The starting design was an 88-residue helical minibinder modelled against an ESAT-6-like protein from Actinomycetota, with its first and third helices lying along a helical surface of the target.

Target sequence: MTHFTVDSEQVLAANSTIQATINRLQTEVDNLHTNLQGLQNSWQGVAATSFQELVGRWRITATTVQQQLGEVSIALAHAAKQYAEIEQANVRLFL

Starting design: SNNSASDELKKSMKKMVKSFKDLAKPEVDLVKLLTKNPEIDKILDAKEKEFEKEMERLFDEGAPPEKFMEAHSKFAKEAVKIAKENVQ

In silico complex, binder last:
């Protein structure tokens, strides 16, 4: 009866949760950068170029995580839709 | 009739897990650069291995994406704490 009235709500909830996760990752990456930059600023002898190069690669990797979270959201929505279609076909088989 | 969408979700989750593991490496390297201490390097390497094991455990358990983020947040907080305690 109600087996698929919730799947659009489930997709919206999952998408909202993944979006919150992406936003949290961005905030945490910014906070981590600020904290580590502050420590680097107070340290003599650390090559500024090496630190900034690592930060650059790190931020690119963080962007990749955000992209993969987005791909998971798309795949989850696709899987939820396919389950709904399979359930409708099964209901029709039981007259 | 098939599980292609379920297989795509599993593949997408694997890529996400790999990306979280890849994210931890430069975080460790940044702290190592700041602390410049072989004993701290050992601690950071152990923490990275623990994080990687947690990622695999969460994947095997079918955990939702927010659990992987929570594990990374814990790891990142530990890394920052180590940096703060060991950079003069």
């Amino acid at each position: 009866m109600t087996h698929f009235t919730v799947d659009s709500e489930q997709v919206l909830a999952a998408n909202s949760t993944i979006q919150a996760t992406i936003n949290r990752l961005q905030t945490e990456v910014d906070n981590l950068h600020t904290n580590l930059q502050g420590l680097q600023n107070s340290w003599q002898g650390v090559a500024a170029t090496s630190f900034q190069e690592l930060v650059g690669r790190w931020r690119i990797t963080a962007t990749t995580v955000q992209q993969q979270l987005g791909e998971v959201s798309i795949a989850l929505a696709h899987a939820a839709k396919q389950y709904a279609e399979i359930e409708q076909a099964n209901v029709r088989l039981f007259l | 009739s098939n599980n292609s969408a379920s297989d795509e979700l599993k593949k997408s989750m694997k890529k996400m897990v790999k990306s979280f593991k890849d994210l931890a490496k430069p975080e460790v390297d940044l702290v190592k650069l700041l602390t410049k201490n072989p004993e701290i390097d050992k601690i950071l390497d152990a923490k990275e291995k623990e994080f990687e094991k947690e990622m695999e455990r969460l994947f095997d358990e079918g955990a939702p994406p927010e659990k992987f983020m929570e594990a990374h947040s814990k790891f990142a907080k530990e890394a920052v704490k180590i940096a703060k305690e060991n950079v003069q």

The binder's first helix ran from target Gln82 past Val72, Val65 and Trp58 to a hydrophobic patch around Phe51. Its third helix followed the target from Thr17 to Leu39. Nothing was assayed: all structures and effects on binding were model predictions. Each candidate was built on, and compared with, the best design so far, called the working design.

Candidate L33D/L34I/M69L was annotated as strongly affinity-lowering in the prediction, with no reliable pose. Binder Leu33 and Leu34 had covered the patch around target Phe51, while binder Met69 lay across target Thr21, Arg24, Leu25 and Glu28. The effects of added charge and altered branching could not be separated.

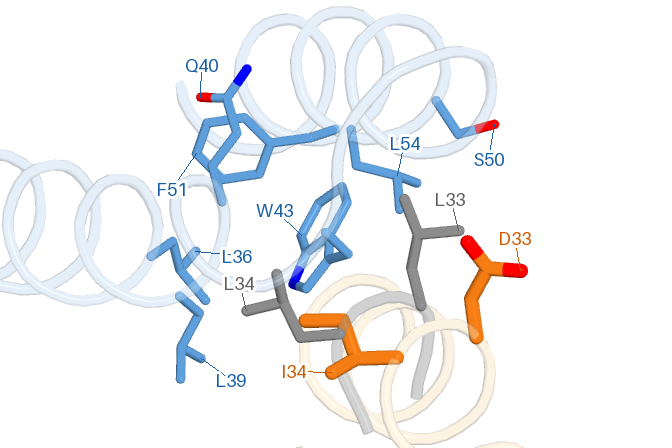
L33D and L34I near target Leu36, Phe51 and Leu54, with old side chains gray, new ones orange and target residues blue. These views use one predicted model apiece and draw its polar contacts as dashes; the text follows the consensus of the predictions, so the two can differ.

Given L23M/V87I, the binder was expected to bind far worse and could not be placed with confidence. Binder Leu23 had rested on target Thr61, Ala62 and Val65, and binder Val87 on target Trp43. Both mutations preserved hydrophobicity, suggesting that shape mattered at one site or both.

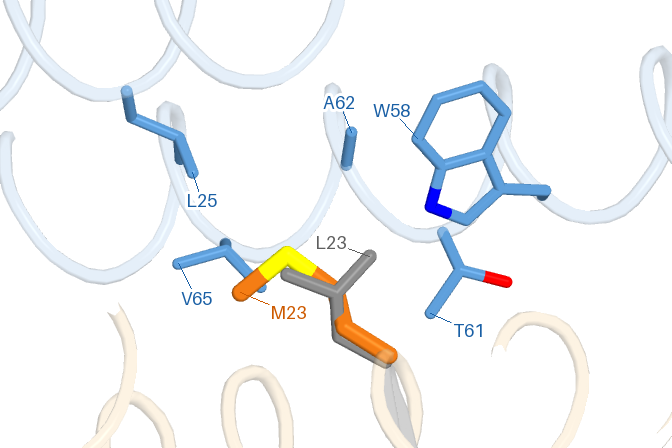
L23M overlaid on the earlier pose, beside target Trp58, Thr61 and Val65.

E8L/D22E greatly weakened predicted binding and left the pose uncertain. Binder Glu8 had only grazed target Ala75 and His78, as had binder Asp22 target Thr61. Such marginal contacts did not explain the loss.

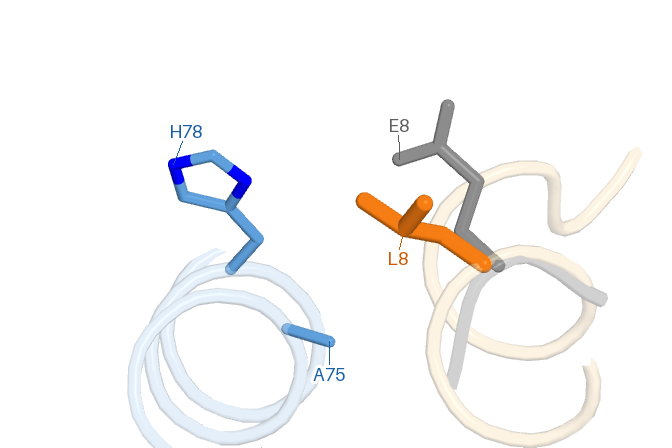
E8L beside target Ala75 and His78.

The binder carrying F20E/V80A/Q88R fell far short of the working design in computed binding, with no dependable placement. Binder Phe20 had contacted target Val65, binder Val80 had met target Asn35, and binder Gln88 had skimmed target Ser42. A charge beside valine or the smaller alanine may have cost packing.

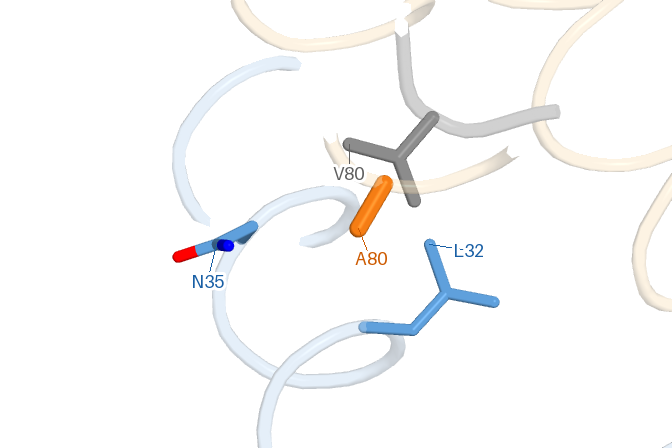
V80A beside target Leu32 and Asn35.

For S12P, predicted binding moved sharply downward, and no clear pose emerged. Binder Ser12 had leaned on target Val72 and hydrogen-bonded to its backbone. Proline cannot donate that bond and can bend a helix, a possible liability in this sequence background.

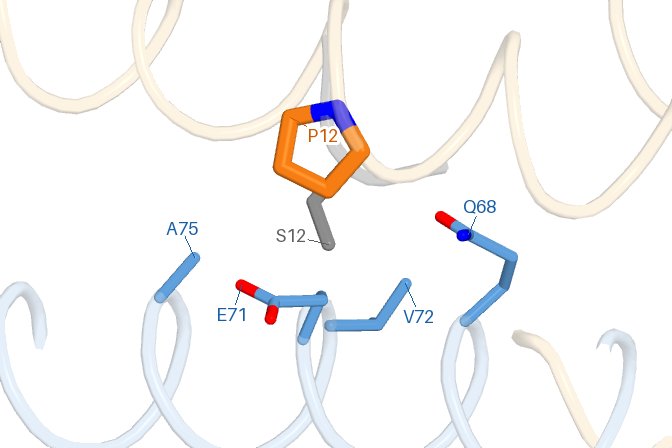
S12P beside target Glu71, Val72 and Ala75.

V31L was classed as strongly reducing predicted affinity, again without a trustworthy pose. Binder Val31 had made only glancing contact with target Leu36, which did not account for so large an effect from one extra carbon.

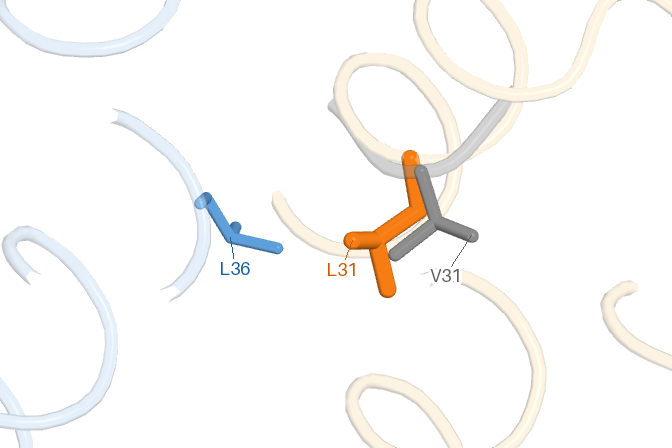
V31L overlaid on the earlier pose, beside target Leu36.

With S12Q/S19F/H72S, the binder was predicted to bind much more weakly, its position unresolved. Binder Ser12 and Ser19 had sat against target Val72 and Val65, respectively, and binder His72 had brushed target Glu28. Enlarging the serines may have crowded the interface.

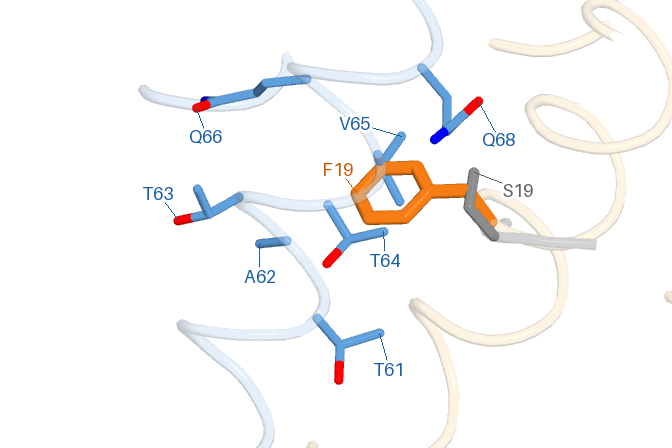
S19F overlaid on the earlier pose, near target Thr61, Thr64, Val65 and Gln68.

L33D/L34I severely impaired modelled binding and gave no settled pose. Binder Leu33 had contacted target Val46, Ser50, Phe51 and Leu54, and binder Leu34 had met target Leu36, Leu39, Gln40 and Phe51. Changing this pair was thus enough for a large loss without M69L.

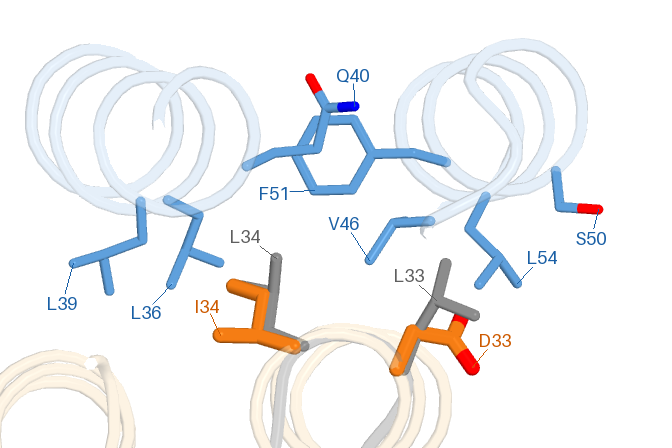
L33D and L34I overlaid on the earlier pose, near target Leu39, Phe51 and Leu54.

The binder carrying S12P/L33D/V80L outperformed the working design in predicted binding and replaced it. Binder Leu80 reached target Leu32 and Leu36 as well as Asn35, which valine had already touched. Binder Pro12 stayed against target Val72 without the hydrogen bond, binder Asp33 retained only target Leu54, and binder Ala5 lost target Ala79 and Gln82. Since S12P and L33D had appeared in poorer candidates, added hydrophobic packing by Leu80 was a plausible explanation, but V80L was never tested alone.

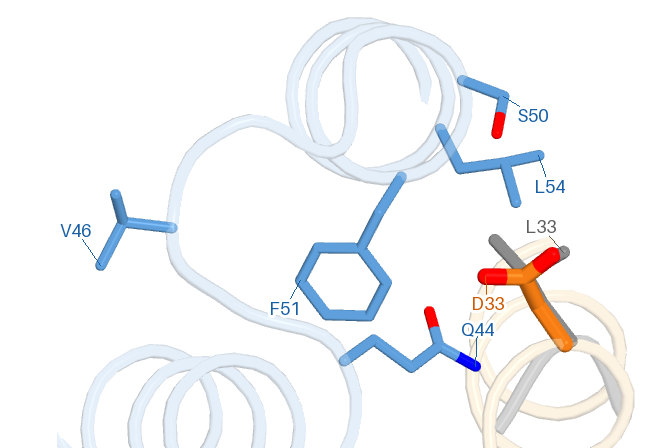
L33D beside target Val46, Ser50, Phe51 and Leu54.

For M69L/S73R/L80I, the computed direction was steeply downward, with no credible pose. The mutations replaced binder Met69 against target Leu25 and its neighbours, binder Ser73, which hydrogen-bonded to target Glu28, and the newly acquired Leu80. Arginine might have paired with the glutamate, but its bulk or either reshaped hydrophobic side chain may have fitted poorly.

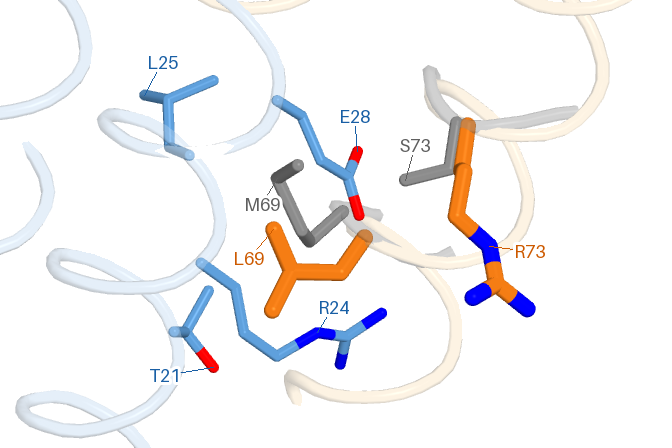
M69L and S73R overlaid on the earlier pose, near target Arg24, Leu25 and Glu28.

D33T/E66L/K84G was annotated as lowering predicted affinity. Binder Thr33 met target Phe51 instead of Leu54, and binder Leu66 gave up target Thr17 for faint contact with Thr21 and Arg24. Glycine at binder position 84 lost the lysine's hydrogen bond to target Asn35 and most of its contact with Leu39. Thinner packing and glycine's low helix propensity may both have contributed.

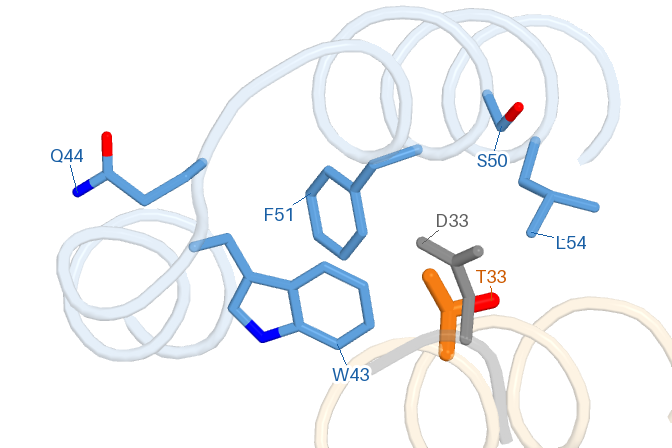
D33T beside target Ser50, Phe51 and Leu54.

Given K15N/L23R/L30Q, the binder was expected to bind far worse, and its placement was unreliable. Binder Lys15 had scarcely reached target Gln68, but binder Leu23 had lain against target Ala62 and Val65, and binder Leu30 among target Leu36, Phe51, Leu54, Val55 and Trp58. Polar replacements probably suited these nonpolar surroundings poorly.

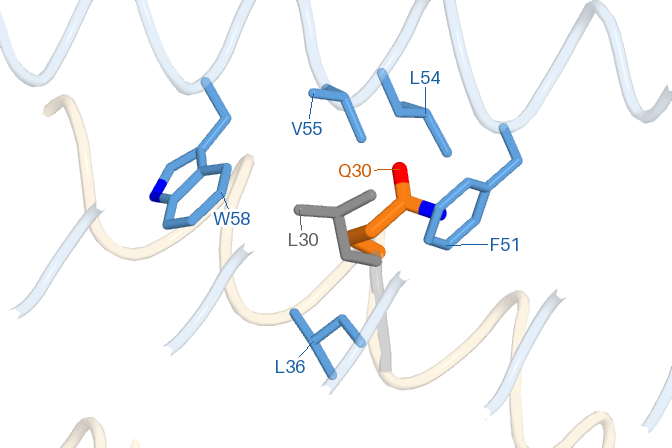
L30Q overlaid on the earlier pose, among target Phe51, Leu54, Val55 and Trp58.

L34F greatly weakened predicted binding, leaving no convincing pose. The space that binder Leu34 filled between target Leu36, Leu39, Gln40 and Phe51 may have been unable to accept a rigid aromatic ring.

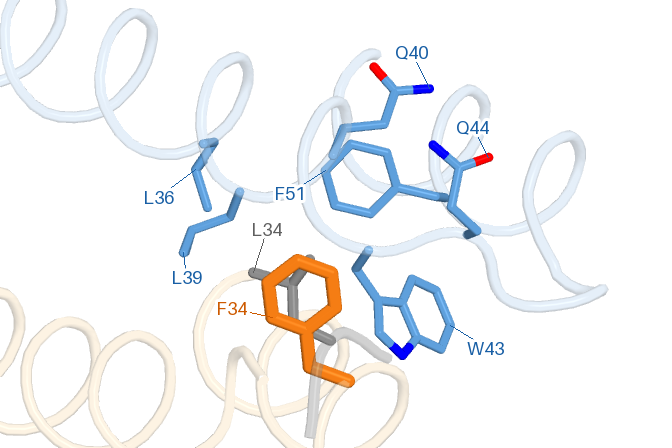
L34F among target Leu36, Leu39, Trp43 and Phe51.

The binder carrying L34M also underperformed the working design by a wide predicted margin. Binder Met34 kept target Leu36, Leu39 and Phe51 and traded Gln40 for Trp43, a change too modest to explain the loss. Together with L34F, this suggested a preference for leucine's particular shape.

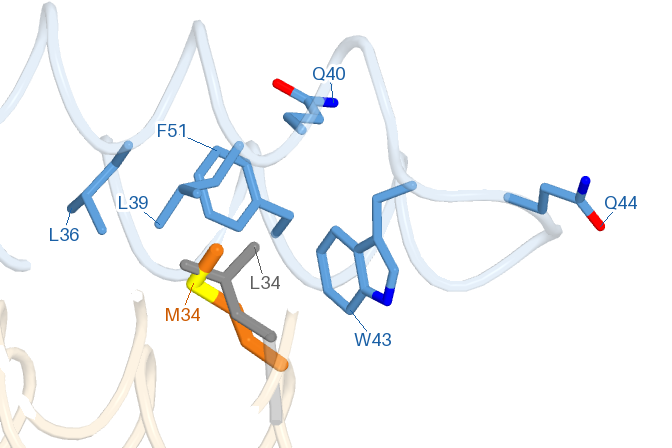
L34M among target Leu39, Gln40, Trp43 and Phe51.

For L23Y, modelled binding turned sharply downward and the pose became doubtful. Tyrosine is larger and more polar than binder Leu23, and presumably could not reproduce its fit against target Thr61, Ala62 and Val65.

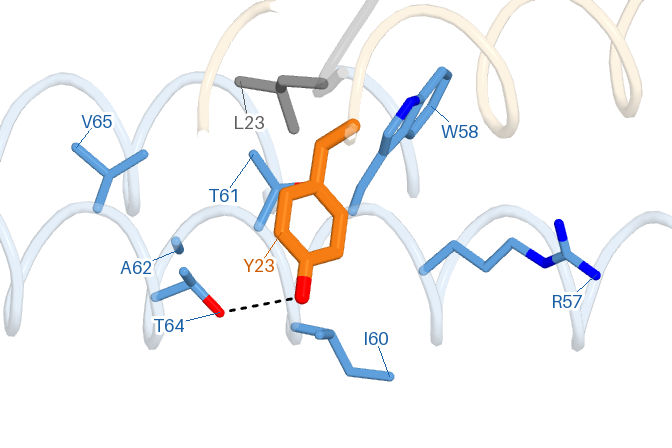
L23Y beside target Trp58, Thr61, Ala62 and Val65.

S73T was annotated as affinity-enhancing in the prediction and was carried forward. Binder Thr73 kept the serine's hydrogen bond to target Glu28 and also packed against that residue, probably through its added methyl group. This apparently outweighed the loss of the bond between binder Lys84 and target Asn35.

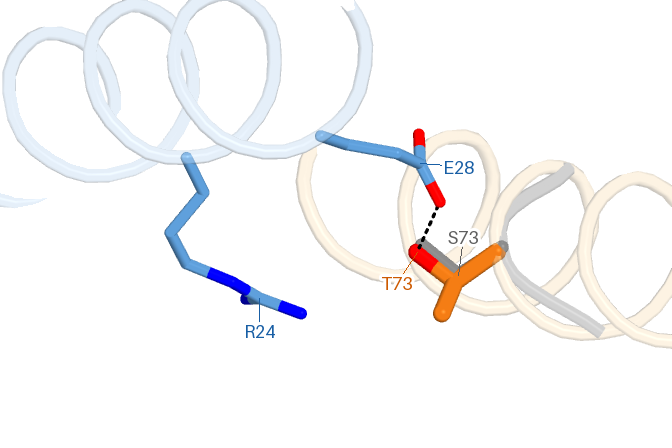
S73T beside target Arg24 and Glu28.

With P26Q/P65V, the binder was expected to bind better, and both mutations entered the working design. Binder Gln26 kept contact with target Trp58 and gained packing and a hydrogen bond at Thr61. Binder Val65 extended from target Ile18 to Thr21. Binder Leu23 also reached target Trp58, while binder Ser19 lost target Thr64 and Gln68. New contacts or more regular helices without the prolines could have helped, and neither mutation was isolated.

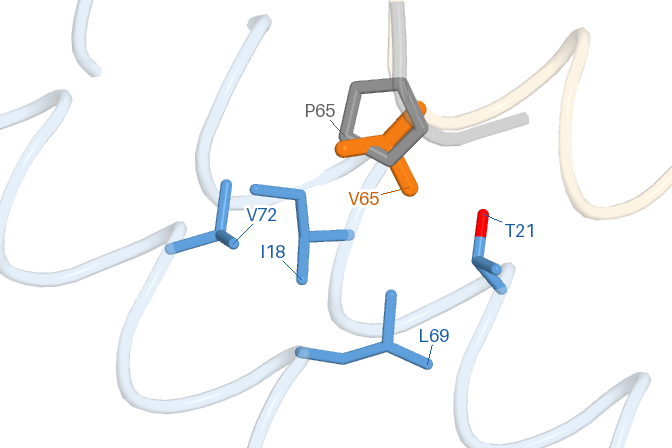
P65V near target Ile18 and Thr21.

E27L had essentially no effect on predicted binding and was not retained. Binder Leu27 still lay against target Trp58 but lost the glutamate's hydrogen bond to it and its contact with target Leu32. Gains by binder Ala76, Leu80 and Lys84 at target Leu32, Leu36 and Asn35, respectively, may have compensated, although binder Met16 lost target Val72.

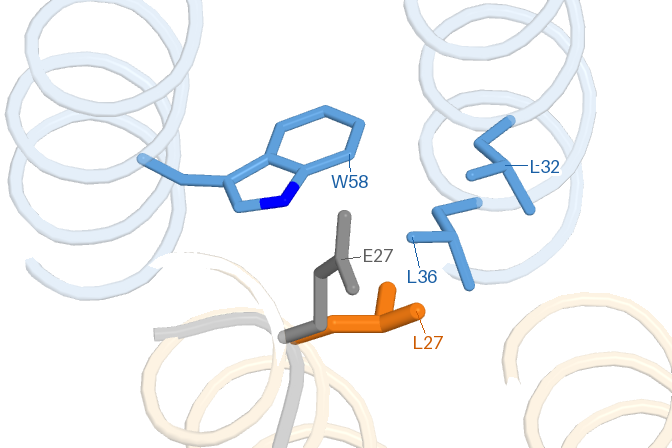
E27L beside target Leu32, Leu36 and Trp58.

The binder carrying K15Q/L23K trailed the working design badly in computed binding and had no well-defined pose. Binder Lys15 had rested on target Gln68, and binder Leu23 on target Trp58, Thr61, Ala62 and Val65. Burying a charge at position 23 was the likelier cause, though this was not tested separately.

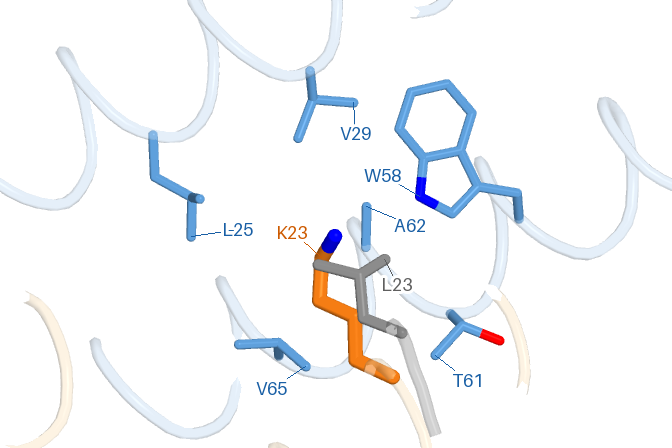
L23K beside target Trp58, Thr61, Ala62 and Val65.

The best design overall carried S12P/P26Q/L33D/P65V/S73T/V80L. It was predicted to bind far better than the starting design, with a confidently modelled interface.

Final design: SNNSASDELKKPMKKMVKSFKDLAKQEVDLVKDLTKNPEIDKILDAKEKEFEKEMERLFDEGAPVEKFMEAHTKFAKEALKIAKENVQ

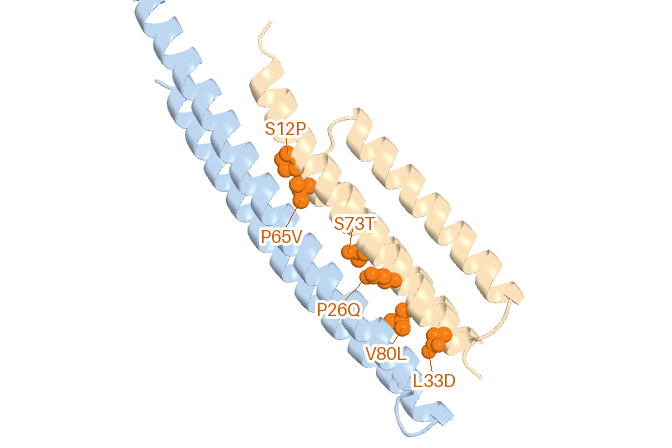
The final complex, with the target pale blue, the binder pale orange and side chains that differ from the start as orange spheres.

The predictions favored a core of leucines on the binder's first helix: Leu23 against target Trp58, Ala62 and Val65, Leu30 between target Phe51 and Trp58, and Leu34 beside target Leu36 and Leu39. Every candidate altering one of these fared far worse, although only positions 23 and 34 were changed alone. Binder Leu9, Met13, Met16 and Phe20 continued the nonpolar face along target Val65 to Leu76. On the third helix, the favored design placed valine at 65 against target Ile18, methionine at 69 over target Leu25, and leucine at 80 against target Leu32.

Polar groups were favored where they had partners, with binder Thr73 bonding to target Glu28 and binder Gln26 to target Thr61. Position 27 accepted glutamate or leucine, whereas Pro12 and Asp33 were supported only together and alongside Leu80. The predictions argued against aromatic or charged residues at 23, against phenylalanine or methionine at 34, and against assuming that a conservative mutation at a lightly contacting position such as 31 would be harmless.